The target was a DUF1176 domain-containing protein from Acetobacter cerevisiae.

Target sequence: MGSLPENRGRIWIIPCTVRLSETTQVVIRAMPSSSVELLTFRQWDHGVWKTSPYLFNVTYDDQSGVLTSLHRDDSLGDCGTWTVWQASGADFIMQRLDAKTECDGREGPYRTLYLYPGALPS

Starting nanobody, numbered sequentially along the chain: QVQLVESGGGLVQPGGSLRLSCVASGFEDGILAMNWFRQAPGKEREFVAGVGIIDGTTYYADSVKGRFTVSRDDAKNTVYLQMNSLKPEDTGVYYCKRLSFDEKKWLWGQGTQVTVSS

Predicted structure:
């Protein structure tokens, strides 16, 4: 369980699958008004922008409201998508998305595909 | 290799001031969200102050509000903690914590000692 900054509510990061190198999670938000919501997030997957509730290897720092997801596409290589959100009020605003689509087994830089305050593709 | 280095700690009298710095070397991403924590002997590490990414909003633990100020210098990849009106209960090791985009994880510095004693 974590808190949104400035007492804007609480979140629960709920594991859906747990493996040695990867955990899939969803985020439940509870508002002071008692409303409860499963959050969804804009994500990039192999050239396609989509909306999904599933995050991976999640970290959350409840003091700053920073939420991260690291999705690895290949257990043999360093490829996947790394995404950072910042809490703003009760919502999470994407700050940065980096991805490496070539699972070549090499350590190499992820490329930045989104940086706030840029526009997210529709 | 990304590293965080805290500096500026020392021994000071009650009511005195210190300015801590957290310098990030090896970062290519500019300023990220950064928090200051402290740990007194025999106690758990606790949040002190921090700055967010989007709007530069600063956050403070109740015990330090009005006395401590966080600021940052993006050109130097440095975040500062100005500590005024220091009290003996502020004694501890002060750590900075930052998110690293290159390493895709949270990093901790090694800490700097602050001692407030008469």
């Amino acid at each position: 369980m974590g808190s949104l900054p400035e007492n804007r509510g609480r979140i629960w990061i709920i594991p859906c699958t747990v493996r040695l190198s990867e955990t899939t999670q969803v985020v439940i938000r509870a508002m002071p008004s008692s409303s409860v919501e499963l959050l969804t997030f804009r994500q990039w997957d192999h050239g396609v922008w989509k909306t999904s509730p599933y995050l991976f290897n999640v970290t959350y720092d409840d003091q700053s409201g920073v939420l991260t997801s690291l999705h690895r596409d290949d257990s043999l290589g360093d490829c996947g998508t790394w995404t950072v959100w910042q809490a703003s009020g009760a919502d999470f605003i994407m700050q940065r998305l980096d991805a490496k689509t070539e699972c070549d087994g090499r350590e190499g830089p992820y490329r930045t595909l989104y940086l706030y305050p840029g526009a997210l593709p529709s | 290799q990304v590293q965080l280095v805290e500096s500026g700690g020392g021994l000071v009298q009650p009511g005195g001031s210190l300015r801590l710095s957290c310098v990030a070397s090896g970062f290519e991403d500019g300023i990220l969200a950064m928090n200051w924590f402290r740990q007194a002997p025999g106690k758990e590490r606790e949040f002190v102050a921090g700055v967010g990414i989007i709007d530069g909003t600063t956050y403070y633990a109740d015990s330090v509000k009005g006395r401590f100020t966080v600021s940052r210098d993006d050109a130097k990849n440095t975040v500062y903690l100005q500590m005024n009106s220091l009290k003996p209960e502020d004694t501890g090791v002060y750590y900075c914590k930052r998110l690293s985009f290159d390493e895709k994880k949270w990093l901790w510095g090694q800490g700097t000692q602050v001692t407030v004693s008469s």

Every structure and binding effect you will meet here was computed rather than measured, so take each as a prediction.

## Variant 1: Y59->W

We began in the binder's CDR2, where Y59 rested against the target's P5. Carrying Y59->W, the binder was predicted to bind worse than the starting design, which stayed in place. No reliable pose emerged, so we could only infer that tryptophan's larger ring system fitted poorly, or that the tyrosine hydroxyl was missed.

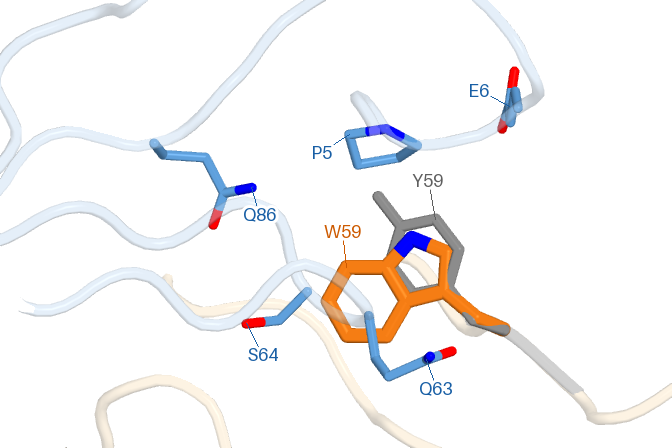
Y59->W laid onto the earlier pose, with the old side chain gray, the new one orange, and target residues including P5, Q63 and S64 blue. The close-ups each come from a single predicted structure, whose polar contacts are dashed; the text goes by what most predictions agree on, which may be fewer bonds.

## Variant 2: A33->V

In CDR1, A33 only grazed the target's S64 and V66. With A33->V, the binder was predicted to outperform the starting design, and it became the best design so far. The valine packed against target V66, although binder I54 lost touch with target I93. Two extra methyl groups probably filled a small gap beside a hydrophobic side chain.

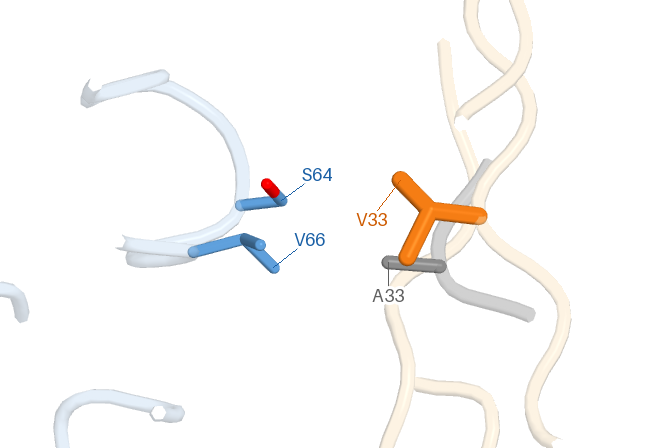
A33->V beside target S64 and V66.

## Variant 3: D29->L and T57->S

D29, in CDR1, formed a salt bridge with the target's R96, while T57, in CDR2, had no lasting contact. The computed verdict on D29->L with T57->S was an improved binder, and both edits were carried forward. Neither new side chain held onto the target, though binder Y59 gained packing on target S64. Those contacts did not clearly explain the gain, and neither edit could be credited alone.

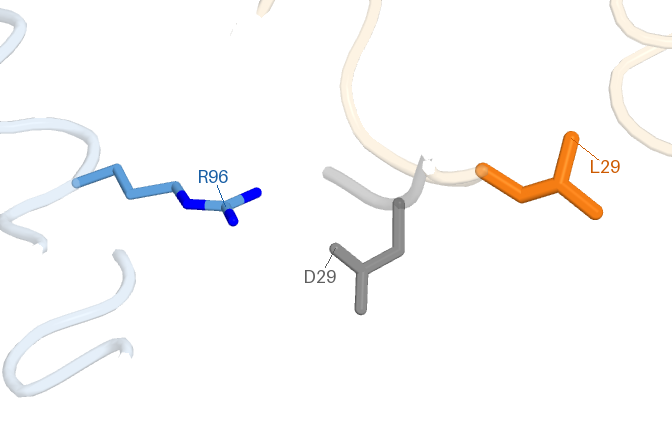
D29->L with target R96.

## Variant 4: N35->Y

The binder's N35, in CDR1, made a hydrogen bond to the target's D61. The predicted effect of N35->Y on binding was strongly detrimental, and the asparagine stayed. The variant had no dependable pose. A short amide suits a nearby carboxylate, and tyrosine was probably too bulky to offer a hydrogen bond from the same place.

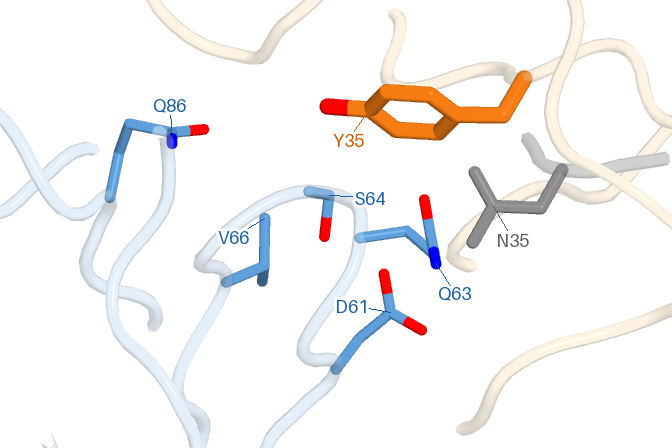
N35->Y among target D61, Q63, S64, V66 and Q86.

## Variant 5: K104->G

Over in CDR3, K104 lay against the target's L70, W82 and Y110. Carrying K104->G, the binder was expected to bind far worse than the best design so far, and the edit was dropped. It could not be placed on the target with confidence. Remember that lysine has a long hydrocarbon stem beneath its charge. That stem likely covered these nonpolar surfaces, whereas glycine offered no side chain and may have loosened the loop.

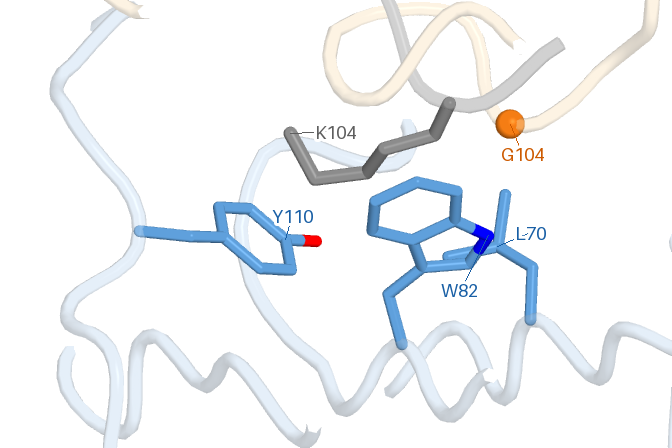
K104->G with target L70, W82 and Y110.

## Variant 6: G52->N

G52, in CDR2, just brushed the target's Q86. When G52->N was assessed, the binder's predicted binding surpassed that of the best design so far, and the edit was kept. The asparagine packed on target S64 and hydrogen-bonded to both the S64 backbone and target Q86. Meanwhile, binder I53 left target V66 and Q95, and binder K97 lost its salt bridge to target D61. Well-matched polar contacts apparently outweighed those losses.

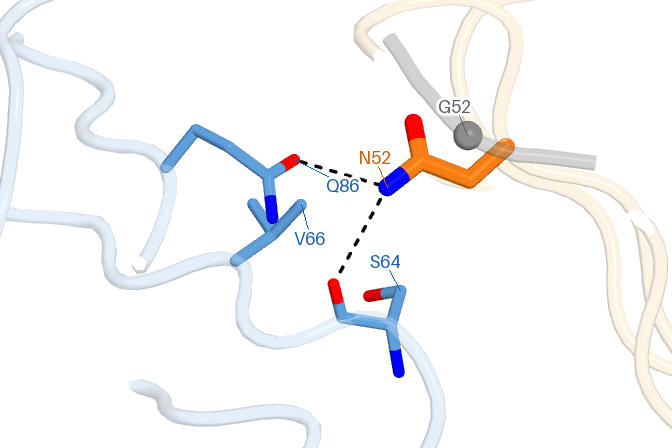
G52->N beside target S64, V66 and Q86.

## Variant 7: L99->I

In CDR3, L99 packed against the target's T68 and W82. For L99->I, the predicted verdict was a badly impaired binder, so leucine remained. Isoleucine touched target V66 instead. Binder I53 and I54 gained contacts, but binder N52 lost its hydrogen bonds to target S64 and Q86. Moving the side chain's branch closer to the backbone seemed enough to shift how the nanobody sat.

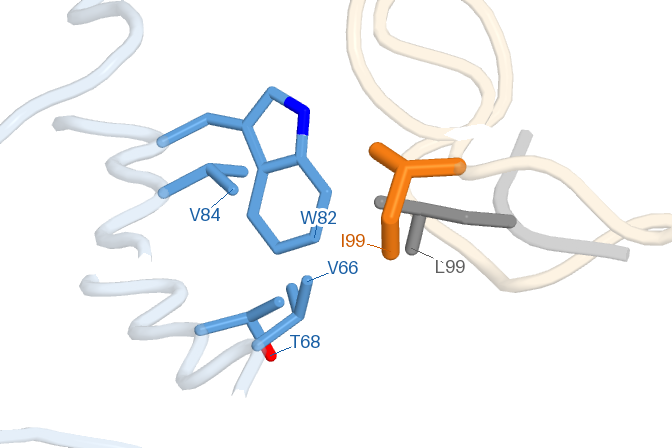
L99->I with target V66, T68, W82 and V84.

## Variant 8: L99->F and F101->S

Here two CDR3 residues changed: L99, which touched target T68 and W82, and F101, which touched target W82 and R96. The modelled effect of L99->F with F101->S on binding was severely detrimental, and neither was retained. No trustworthy pose was found. Crowding at position 99, lost packing at 101, or both could have been responsible.

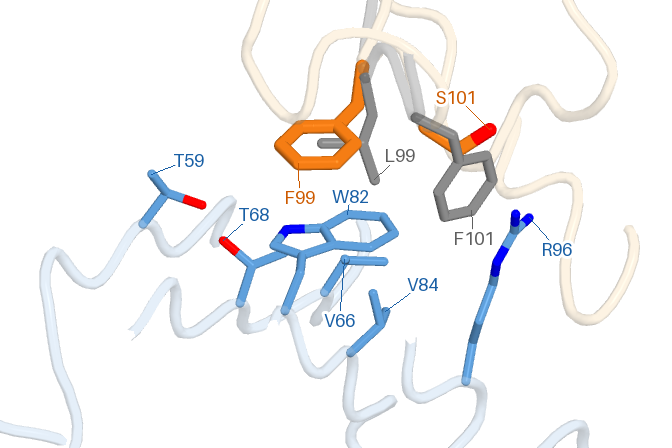
L99->F and F101->S with target residues including T68, W82 and R96.

## Variant 9: W106->F

The binder's W106, also in CDR3, hydrogen-bonded to target T59 and packed against both it and target D61. Carrying W106->F, the binder was predicted to bind much worse than the best design so far, and tryptophan stayed. Phenylalanine packed on target D61 and V66 but had no ring NH to donate to T59. Binder N35 also lost its bond to target D61, and binder N52 swapped the backbone of target S64 for that of A87. The smaller ring apparently unsettled the wider polar network.

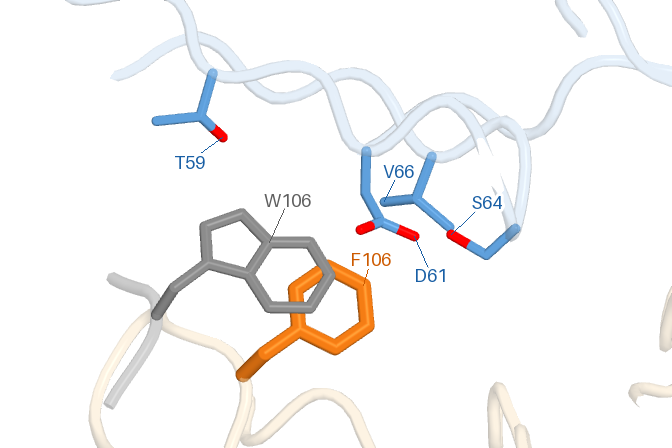
W106->F beside target T59, D61, S64 and V66.

## Variant 10: W106->R

The next edit, W106->R, replaced the same tryptophan lying against target T59 and D61. On assessment, predicted binding fell far below that of the best design so far, and the edit was discarded. There was no convincing pose. Arginine could in principle pair with an aspartate, but its flexible chain probably could not stand in for a broad, rigid indole.

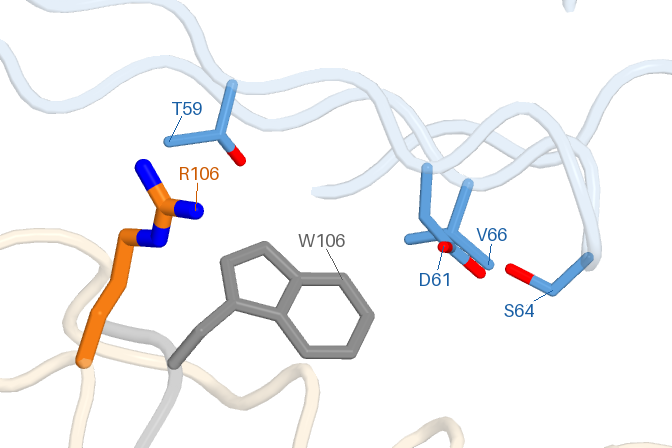
W106->R laid onto the earlier pose, with target T59, D61, S64 and V66.

## Variant 11: N35->R

We returned to binder N35 and its hydrogen bond with target D61. The computed verdict on N35->R was a greatly impaired binder, so nothing was carried forward. As with tyrosine here, the pose was uncertain. Both results suggested a tight space, where even a complementary charge could not make up for excess size.

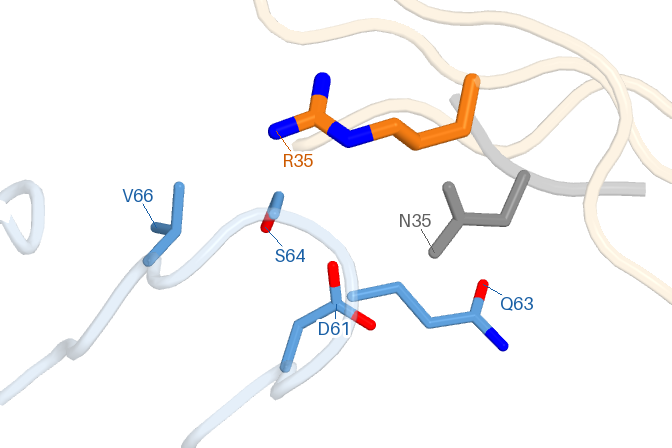
N35->R with target D61, Q63, S64 and V66.

## Variant 12: N52->L

Binder N52 was hydrogen-bonded to the target's Q86 and S64 backbone. The predicted effect of N52->L on binding was detrimental, and asparagine kept its place. Leucine still packed on both target residues but made neither bond. Binder L32 gained contact with target V66, while binder I54 lost target Q86 and Q95. Since leucine and asparagine are roughly similar in size, the amide's chemistry likely mattered beyond simply filling space.

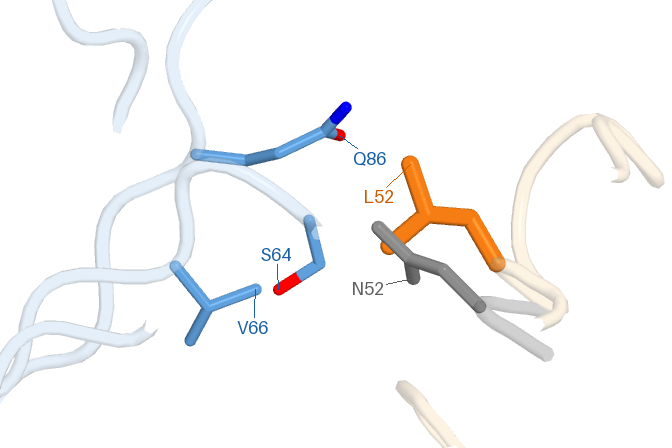
N52->L beside target S64, V66 and Q86.

## Variant 13: F101->P

Back in CDR3, F101 leaned on the target's W82 and R96. Carrying F101->P, the binder was predicted to bind better than the best design so far, and it took over that role. Proline touched the same target residues, so the contacts did not explain the gain. One possibility was that its ring, which restricts the backbone, held the loop in a shape suited to binding.

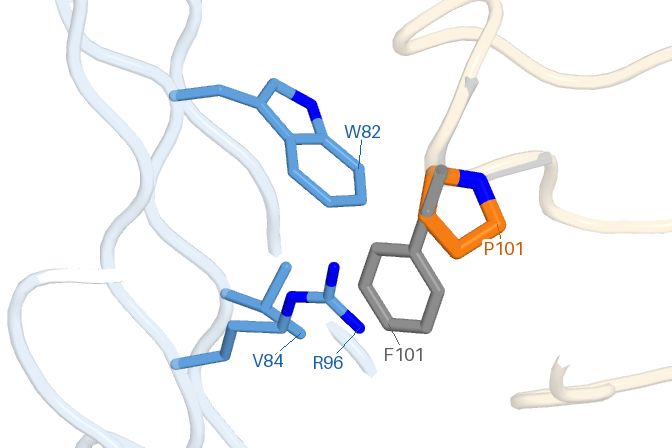
F101->P with target W82, V84 and R96.

## Variant 14: Y59->F and K104->G

By now binder Y59 rested on target Q63 and S64, and binder K104 still covered target L70, W82 and Y110. Assessed with both Y59->F and K104->G, the binder was expected to underperform the best design so far by a wide margin, and both were set aside. No reliable pose appeared. K104->G had already been damaging alone, so this pair told us little about Y59->F.

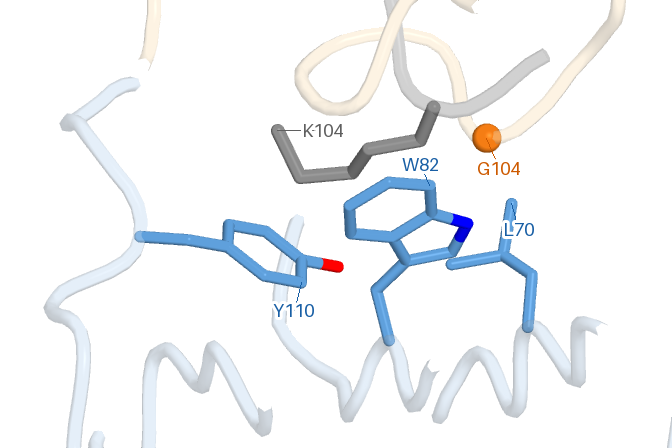
K104->G laid onto the earlier pose, with target L70, W82 and Y110.

## Variant 15: Y59->F

Then Y59->F came alone, removing only the hydroxyl from the ring that touched target Q63 and S64. The predicted verdict was a severely impaired binder, and tyrosine stayed. Phenylalanine kept both contacts, but binder V33 and N52 stopped packing on target S64. Binder K97 regained its salt bridge with target D61, and binder L99 and W106 added packing, without rescuing the variant. The hydroxyl may have helped seat the binder around target S64, although no hydrogen bond from it to the target had been seen.

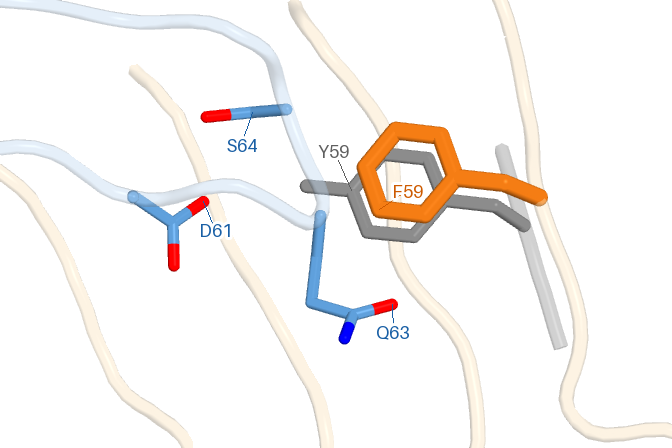
Y59->F beside target D61, Q63 and S64.

## Variant 16: G30->P

G30, in CDR1, had no persistent contact with the target. The computed effect of G30->P on binding was about neutral, and the best design so far was unchanged. Proline did not engage the target either, suggesting that this spot tolerated a stiffer backbone without profiting from it.

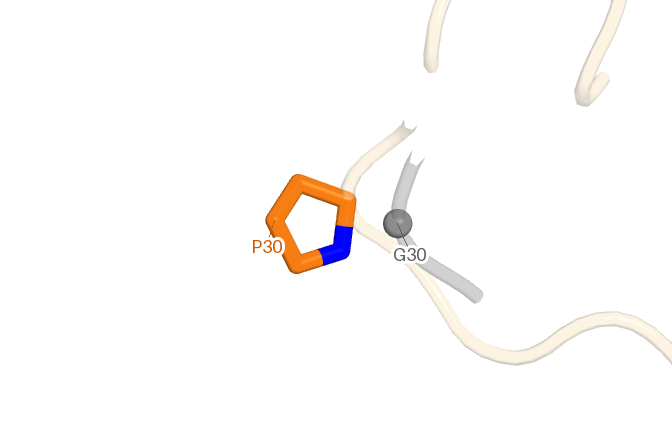
G30->P, with no target residue near enough to draw.

## Variant 17: W106->S

This edit again replaced binder W106, the partner of target T59 and D61. Carrying W106->S, the binder was predicted to bind far worse than the best design so far, and the edit was rejected. Its placement was unresolved. Serine can donate a hydrogen bond, but it was probably too short to reach and left the indole's space empty.

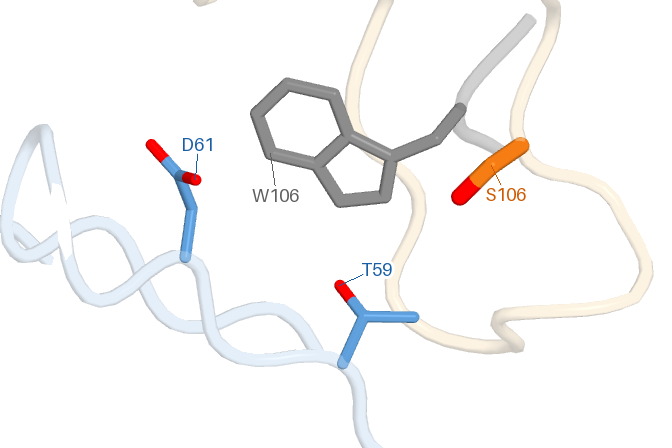
W106->S laid onto the earlier pose, with target T59 and D61.

## Variant 18: L99->R and K104->T

Binder L99 and K104 both touched target W82, with the leucine also on target T68 and the lysine on target L70 and Y110. With L99->R and K104->T assessed together, predicted binding fell far short of the best design so far, and neither was kept. No credible pose emerged. Placing a charge in nonpolar surroundings and shortening the lysine were both plausible causes, but they could not be separated.

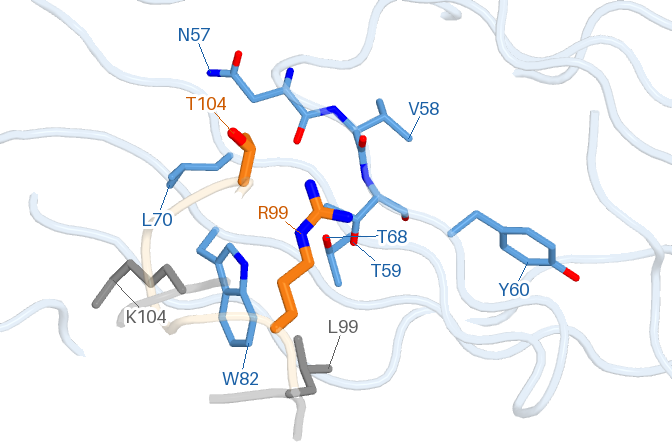
L99->R and K104->T laid onto the earlier pose, with target residues including T68, L70 and W82.

## What the predictions favored

The best design overall was variant 13, which combined D29->L, A33->V, G52->N, T57->S and F101->P. It was predicted to bind far better than the start, with a confidently modelled interface.

Final sequence: QVQLVESGGGLVQPGGSLRLSCVASGFELGILVMNWFRQAPGKEREFVAGVNIIDGSTYYADSVKGRFTVSRDDAKNTVYLQMNSLKPEDTGVYYCKRLSPDEKKWLWGQGTQVTVSS

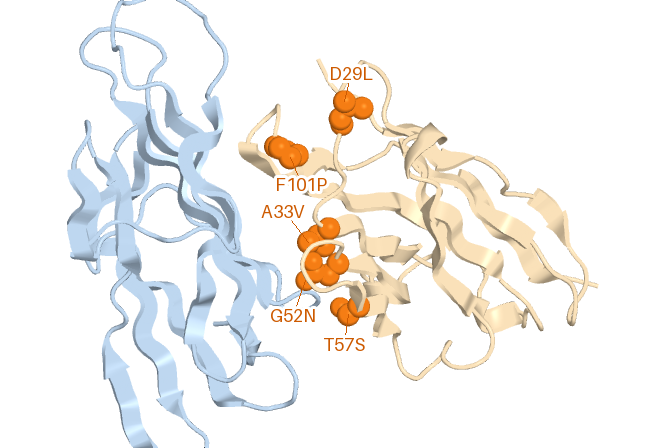
The whole final complex, with the target pale blue, the binder pale orange, and side chains that differ from the start as orange spheres.

So what did this target want? Around its W82, the predictions favored closely fitted nonpolar packing from the binder's CDR3: leucine at 99, proline over phenylalanine at 101, and the long lysine side chain at 104. At target T59 and D61, they favored hydrogen-bond donors of particular shapes, the compact amide of binder N35 and the broad indole of binder W106. Around target Q63, S64, V66 and Q86, they favored a small hydrophobic valine at binder position 33, a hydrogen-bonding asparagine at 52, and tyrosine with its hydroxyl at 59. Binder F47, on target Q63, and binder I54, on target Q86 and Q95, completed the interface but were never varied.

The binder changes to avoid, by these predictions, were bulk at 35, glycine at 104, a nonpolar stand-in for N52, and every tested replacement of Y59, L99 or W106. Even conservative swaps at those three positions carried large predicted costs despite adding contacts elsewhere, which suggested that preserving the fit mattered more than touching more of the target.